Shaping a nanobody against a Sporomusa cupin protein

The target is a cupin domain-containing protein from Sporomusa, possibly just one domain of it: MSKCVKLDSLNWEQVRSGVCRKVVHGEGGTISLNKLAAGHEPKPHQHAHEQIAIILKGRTKFTVGNTVYELQENDIVVIPPNVVHFAEVIGDEDCYNLDVFVPRRGDYVETALGSEK

The starting binder is a nanobody of 120 residues: QVQLQESGGGLVQAGGSLRLSCAASGSIVIIYAVDWDRQAPGKQRELVATIYISGYTRYADSVKGRFTISRDNAKNTVYLQMNSLKPEDTAVYYCNAFVLTEDDEAYDYWGQGTQVTVSS

The two are predicted to dock like this:
Amino acid sequence: MSKCVKLDSLNWEQVRSGVCRKVVHGEGGTISLNKLAAGHEPKPHQHAHEQIAIILKGRTKFTVGNTVYELQENDIVVIPPNVVHFAEVIGDEDCYNLDVFVPRRGDYVETALGSEK
Amino acid sequence: QVQLQESGGGLVQAGGSLRLSCAASGSIVIIYAVDWDRQAPGKQRELVATIYISGYTRYADSVKGRFTISRDNAKNTVYLQMNSLKPEDTAVYYCNAFVLTEDDEAYDYWGQGTQVTVSS
Repeated sequence: MSKCVKLDSLNWEQVRSGVCRKVVHGEGGTISLNKLAAGHEPKPHQHAHEQIAIILKGRTKFTVGNTVYELQENDIVVIPPNVVHFAEVIGDEDCYNLDVFVPRRGDYVETALGSEK
Repeated sequence: QVQLQESGGGLVQAGGSLRLSCAASGSIVIIYAVDWDRQAPGKQRELVATIYISGYTRYADSVKGRFTISRDNAKNTVYLQMNSLKPEDTAVYYCNAFVLTEDDEAYDYWGQGTQVTVSS
């Protein structure tokens, strides 16, 4: 079954201070749009899913295992399964990145439609 | 496993300085982040400072400009230099680290804490 989701019509879900997201599931994968405030607390973590992240706006320092990448708009990082990673926002602008997870992240709750703002 | 040992606490007069140490030992592959937290009697535990493997540092607003977190990777030790100490800095200070161990899993580890007392 096909599915169309307009990210602007979804509510932001606050994950933690300075970090919000919008989640859309397919059958084989998950999309997460993240909003990272300048100065947010980076949180190192790992998971079994491969993660492909694209920076849509802003600049980040992205740590993957032992490697630190400086990323900006249109840069992509591929994060292998079970590798610790985290992002730090560079500068005063909020960063927006879009993650693709493979396989589907069943532990994420798909984001509900918003009716406000 | 991994053990964290805080040291360097004590009694100091207001305006003085102390340097706390957090030494990590055990089956460590990578230390991704080290936090210093503090807890005063009757208060909630408060994040004070963090240093990440990248060198990025963060501080609570209440300590910015007075405290500096740093690390010595050769010794697996993180320091908290505390200058211009105030009575409200009195607390037990704990270190916490997010550490990849030899089993390819990363976990949080906590130290036992070290008392800092700032007299007026």

The site combines target loops, including Gly39 to Gln46, Gly65, Asn66 and Val84, with strand residues such as Lys61, Thr63, Val68, Phe86 and Glu88. The binder meets it with three loops, CDR1, CDR2 and CDR3. Numbering runs sequentially along each chain, not by an antibody scheme. Structures and outcomes are computed rather than measured, so every statement about binding is a prediction. Each variant is made from the current lead, initially the starting binder, and compared with it.

The first variant changes tyrosine 32 to phenylalanine in CDR1 and alanine 106 to leucine in CDR3. It ranks lower. In the lead, binder Tyr32 rests against target Pro44, Gly65, Val84 and Phe86, while the backbone of binder Ala106 hydrogen-bonds to target Gln46. The variant cannot be placed reliably, so its contacts offer no explanation.

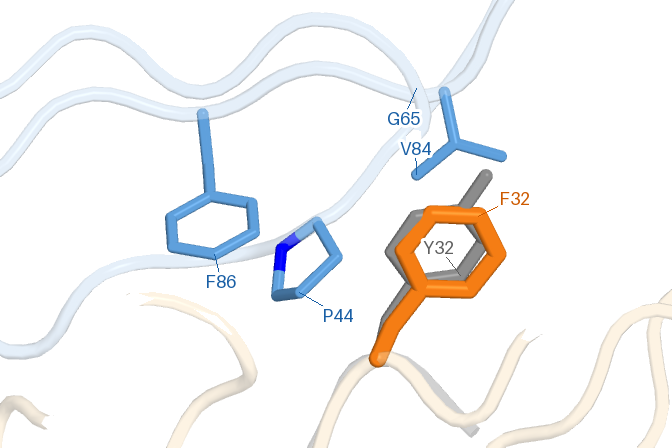
Tyrosine 32 to phenylalanine near target Pro44, Gly65, Val84 and Phe86, with the old side chain gray, the new one orange and the target blue. These views use one predicted model apiece and draw its polar contacts as dashes; the text counts only contacts that most of the models share.

Swapping alanine 33 to methionine in CDR1 and tyrosine 56 to lysine in CDR2 is predicted to impair binding severely. Binder Ala33 only grazes target Pro44, whereas binder Tyr56 lies against target Pro42 and Glu88. Both replacements are long and flexible, but without a dependable model neither can be singled out.

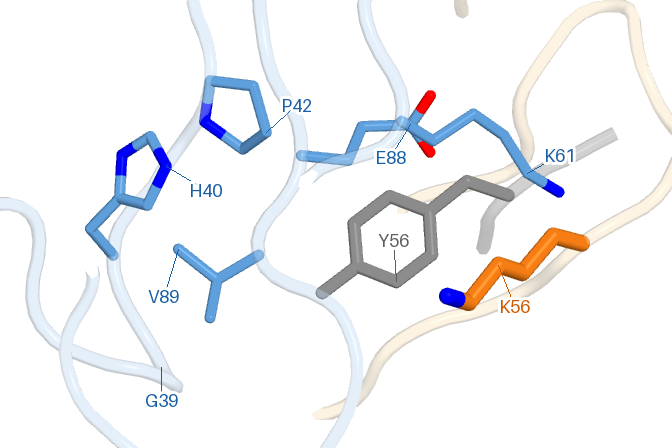
Tyrosine 56 to lysine near target Pro42, Lys61 and Glu88.

The next variant combines isoleucine 30 to arginine, serine 54 to proline, arginine 58 to leucine and phenylalanine 98 to tyrosine, across all three loops. Predicted affinity decreases sharply. In the lead, binder Ile30 touches target Asn66 and binder Phe98 touches target Pro44. Binder Ser54 hydrogen-bonds to target Glu88, and binder Arg58 to the backbone of target Gly39 and His40. Proline and leucine side chains cannot make those bonds, which may contribute, though the new arrangement is uncertain.

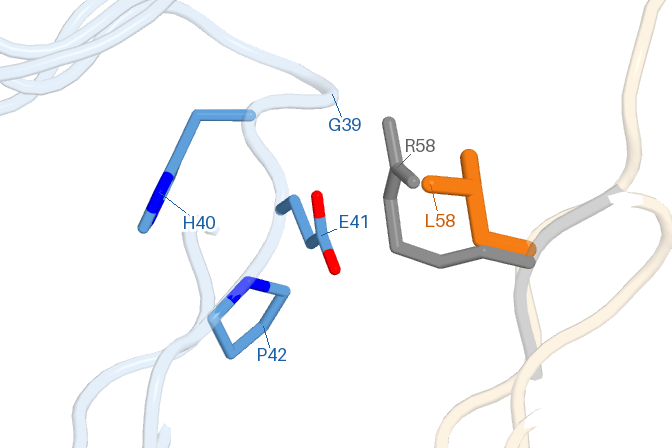
Arginine 58 to leucine, overlaid on the earlier pose, near target Gly39, His40 and Glu41.

With tyrosine 32 to tryptophan, tyrosine 52 to lysine, serine 54 to tryptophan and arginine 58 to histidine, the design ranks much lower and finds no convincing orientation. Binder Tyr52 in CDR2 had packed against target Pro42 and Phe86 and hydrogen-bonded to the Pro42 backbone. Trading its ring for a charge, while adding two bulky rings nearby, plausibly spoils the fit.

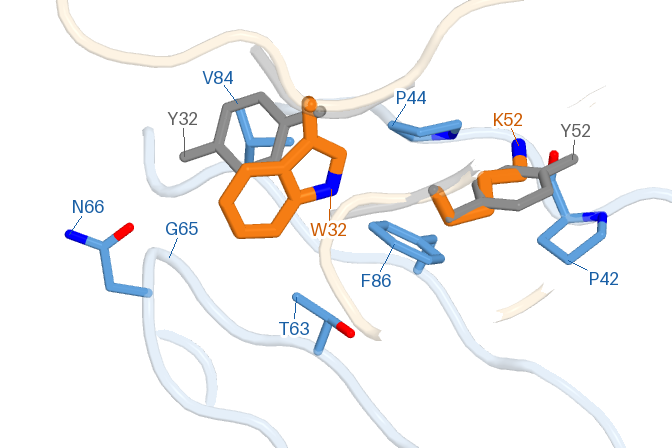
Tyrosine 32 to tryptophan and tyrosine 52 to lysine, overlaid on the earlier pose, near target Pro42, Pro44 and Phe86.

Changing tyrosine 56 to threonine is predicted to stabilize the complex. The ring's packing against target Pro42 and Glu88 gives way to hydrogen bonds with target Lys61 and Glu88. A hydroxyl can both donate and accept, so a short side chain bearing one probably suits this oppositely charged pair. This variant becomes the current lead.

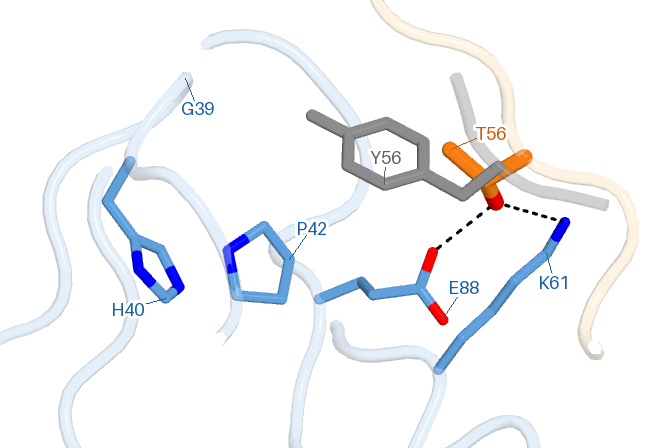
Tyrosine 56 to threonine near target Pro42, Lys61 and Glu88.

Next comes isoleucine 53 to phenylalanine in CDR2, and predicted affinity increases. The isoleucine touched target Phe86, while the new ring lies against target Asn66 and Val68. Binder Tyr32 also gains a hydrogen bond to the backbone of target Gly65. The broader side chain seems to cover this edge of the site better, and the swap is kept.

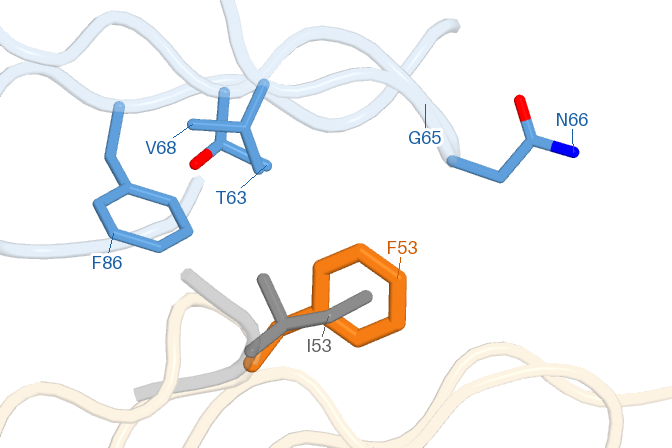
Isoleucine 53 to phenylalanine near target Asn66, Val68 and Phe86.

Two CDR3 swaps, phenylalanine 98 to tryptophan and alanine 106 to leucine, give a variant predicted to bind more tightly. In the lead, binder Phe98 covers target Pro44, His45 and Val84. Now binder Trp98 meets only Pro44, and binder Leu106 takes over that whole patch while keeping the backbone bond to target Gln46. Binder Tyr32 adds packing on target Thr63 and Phe86, though binder Tyr52 loses its bond to target Pro42. Both swaps carry forward and share the credit. Leucine 106 is evidently tolerated here, which casts suspicion on phenylalanine 32 in the first variant.

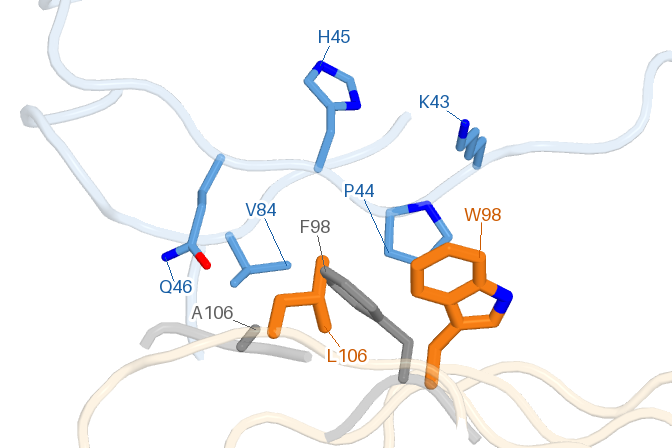
Alanine 106 to leucine and phenylalanine 98 to tryptophan near target Pro44, His45, Gln46 and Val84.

Taking leucine 106 to proline is predicted to destabilize the complex greatly. The position loses all steady contact, both its packing on target Pro44, His45 and Val84 and its backbone bond to target Gln46. Proline restricts the backbone and lacks an amide hydrogen, so it probably keeps CDR3 from lying along this target loop.

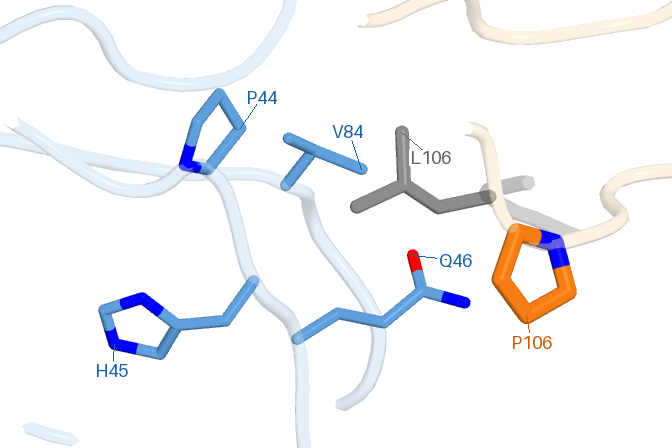
Leucine 106 to proline near target Pro44, His45, Gln46 and Val84.

Pairing tyrosine 32 to valine with leucine 100 to isoleucine in CDR3 sends predicted affinity far down, and the placement becomes unreliable. Binder Leu100 merely brushes target Val84, but binder Tyr32 spans target Pro44, Thr63, Gly65, Val84 and Phe86. Valine has neither that reach nor a hydroxyl, making it the likelier cause, although the swaps are not separated.

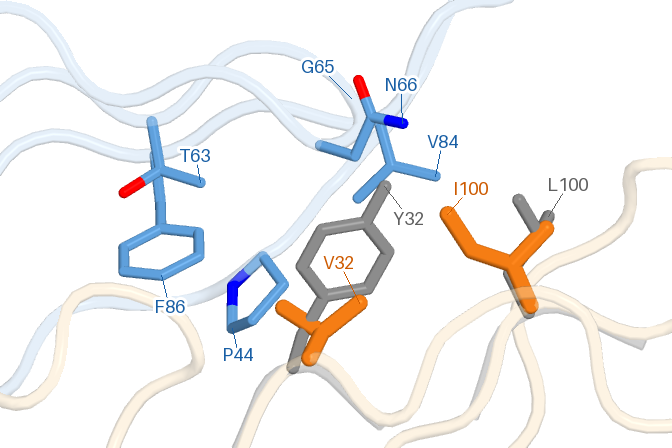
Tyrosine 32 to valine and leucine 100 to isoleucine near target Gly65, Val84 and Phe86.

Another variant carries isoleucine 30 to leucine, tyrosine 32 to tryptophan, phenylalanine 53 to threonine and arginine 58 to serine. It is predicted to bind much more weakly. The original residues contact target Gly65, Asn66 and Val68 on one side and target Gly39 and Glu41 on the other. Disturbing both flanks may be too much, but no trustworthy model shows what happens.

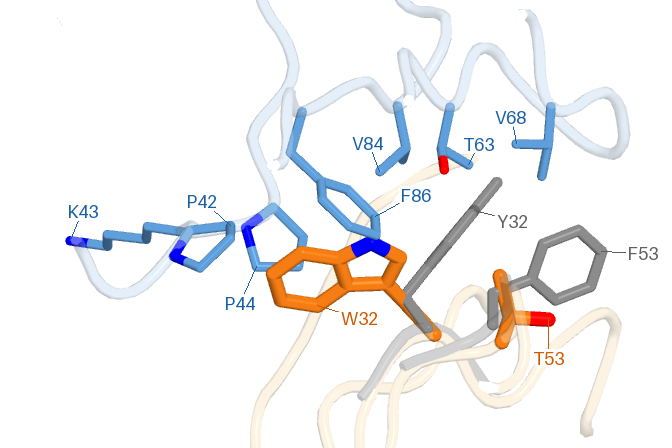
Tyrosine 32 to tryptophan and phenylalanine 53 to threonine, overlaid on the earlier pose, near target Thr63, Val68 and Phe86.

On its own, isoleucine 30 to lysine in CDR1 ranks far lower. Binder Ile30 packs only against target Asn66, yet the variant has no well-defined position on the target. That modest contact hardly explains the size of the loss. The isoleucine might also help shape its loop.

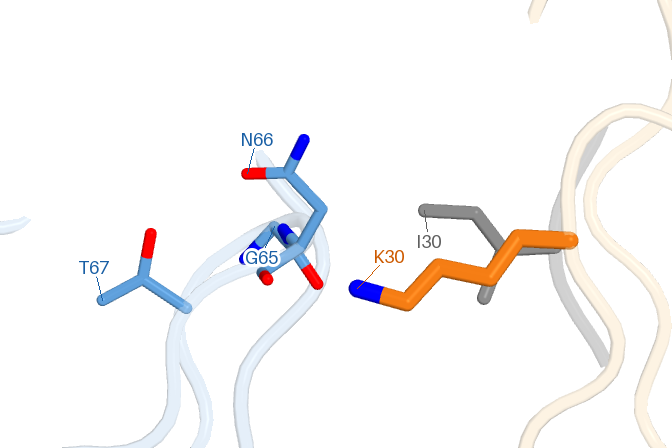
Isoleucine 30 to lysine, overlaid on the earlier pose, near target Gly65, Asn66 and Thr67.

Swapping alanine 33 to isoleucine is predicted to improve binding. The alanine makes no lasting contact, whereas the isoleucine reaches target Pro42, Pro44 and Phe86, apparently filling nonpolar space among three rings. Binder Leu100 gains packing on target Val84, while binder Tyr32 leaves target Pro44 and binder Leu106 loses its backbone bond to target Gln46. This is now the current lead.

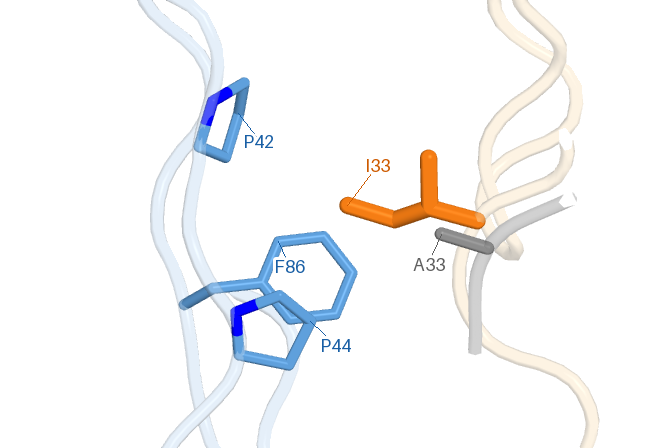
Alanine 33 to isoleucine near target Pro42, Pro44 and Phe86.

Together, isoleucine 33 to alanine, serine 54 to asparagine, tryptophan 98 to lysine and leucine 106 to alanine are predicted to impair binding badly. Three of these swaps strip nonpolar bulk from around target Pro44, and the other alters a partner of target Val68 and Glu88. Lost packing is a reasonable guess, since no credible complex emerges.

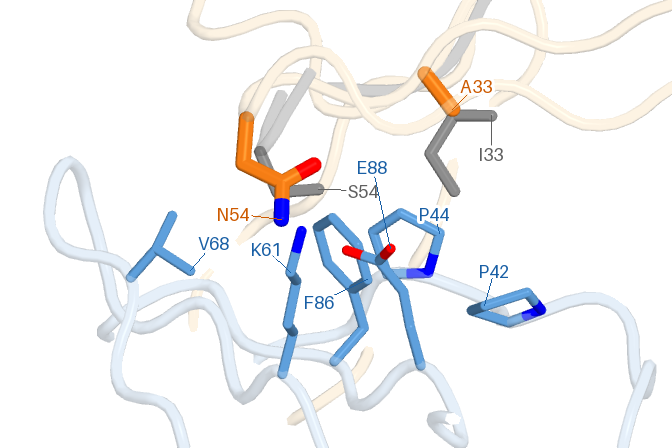
Serine 54 to asparagine and isoleucine 33 to alanine, overlaid on the earlier pose, near target Pro42, Phe86 and Glu88.

Changing aspartate 104 to serine in CDR3 leaves predicted affinity about the same. The aspartate skims target Gln46 and Asn82, and the serine makes a backbone hydrogen bond to Gln46. Binder framework residue Leu47 also meets target Glu41. A backbone bond needs no particular side chain, which may explain the indifference. The lead keeps its aspartate.

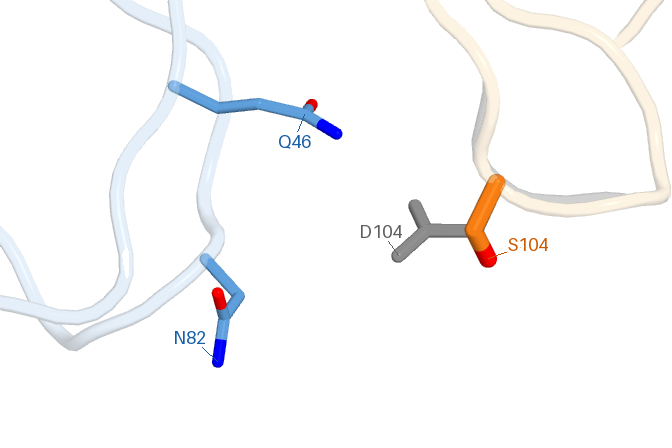
Aspartate 104 to serine near target Gln46 and Asn82.

A variant with tyrosine 52 to phenylalanine, glutamate 102 to arginine, leucine 106 to valine and tyrosine 107 to asparagine ranks higher. Binder Phe52 keeps the packing on target Pro42 and Glu88, suggesting that the hydroxyl is dispensable. Binder Val106 gives up target His45 but holds Pro44 and Val84, and it and binder Asp104 make backbone bonds to target Gln46. Binder Arg58 gains bonds to the backbone of target Gly39 and His40. CDR3 positions 102 and 107 have no steady target contact before or after. All four swaps are kept, with none individually credited.

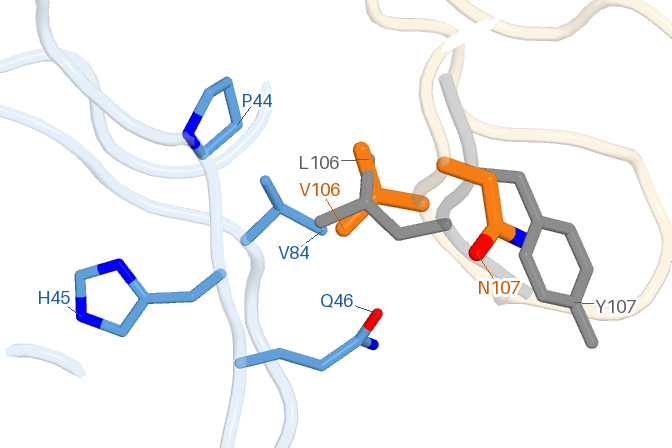
Leucine 106 to valine and tyrosine 107 to asparagine near target Pro44, His45, Gln46 and Val84.

With phenylalanine 52 to tryptophan, the binder is predicted to bind more weakly. The larger ring still meets target Pro42 and Glu88, but binder Thr56 loses its hydrogen bond to target Lys61, and binder Arg58 its bond to target His40. The extra bulk may displace these neighbors, and added packing on target Thr63 and His45 apparently does not compensate.

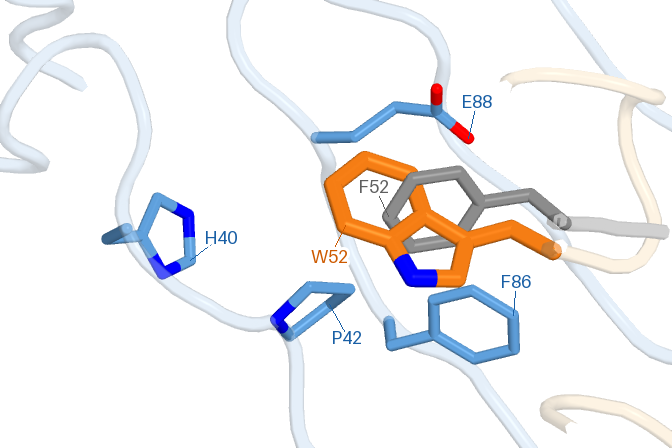
Phenylalanine 52 to tryptophan near target His40, Pro42, Phe86 and Glu88.

The best design is therefore the lead with Phe52. It carries Ile33, Phe52, Phe53, Thr56, Trp98, Arg102, Val106 and Asn107, has a confidently modeled interface and ranks far higher than the start.

Its sequence is: QVQLQESGGGLVQAGGSLRLSCAASGSIVIIYIVDWDRQAPGKQRELVATIFFSGTTRYADSVKGRFTISRDNAKNTVYLQMNSLKPEDTAVYYCNAWVLTRDDEVNDYWGQGTQVTVSS

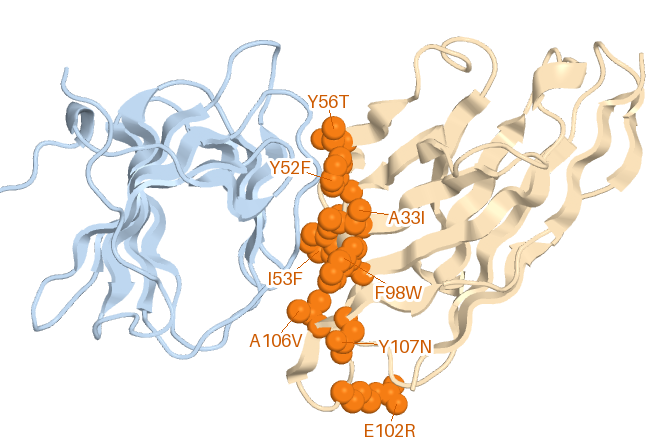
The final complex, with the target pale blue, the binder pale orange and side chains that differ from the start as orange spheres.

For this target, the predictions favor nonpolar cover over its Pro42, Pro44, Val84 and Phe86, supplied by binder Tyr32, a branched side chain at 33, aromatic rings at 52 and 98, and valine or leucine at 106. Binder Ile30 and Phe53 cover target Asn66, with Phe53 reaching Val68. Around this core they favor hydrogen bonds: small hydroxyl residues at binder 54 and 56 for target Glu88, with 56 also reaching Lys61, binder Arg58 for the target backbone at Gly39 and His40, and a CDR3 backbone free to meet target Gln46. They disfavor lysine at binder 30, tryptophan at 52 and proline at 106. Every variant replacing binder Tyr32 or Arg58 also ranks lower, although always alongside other swaps.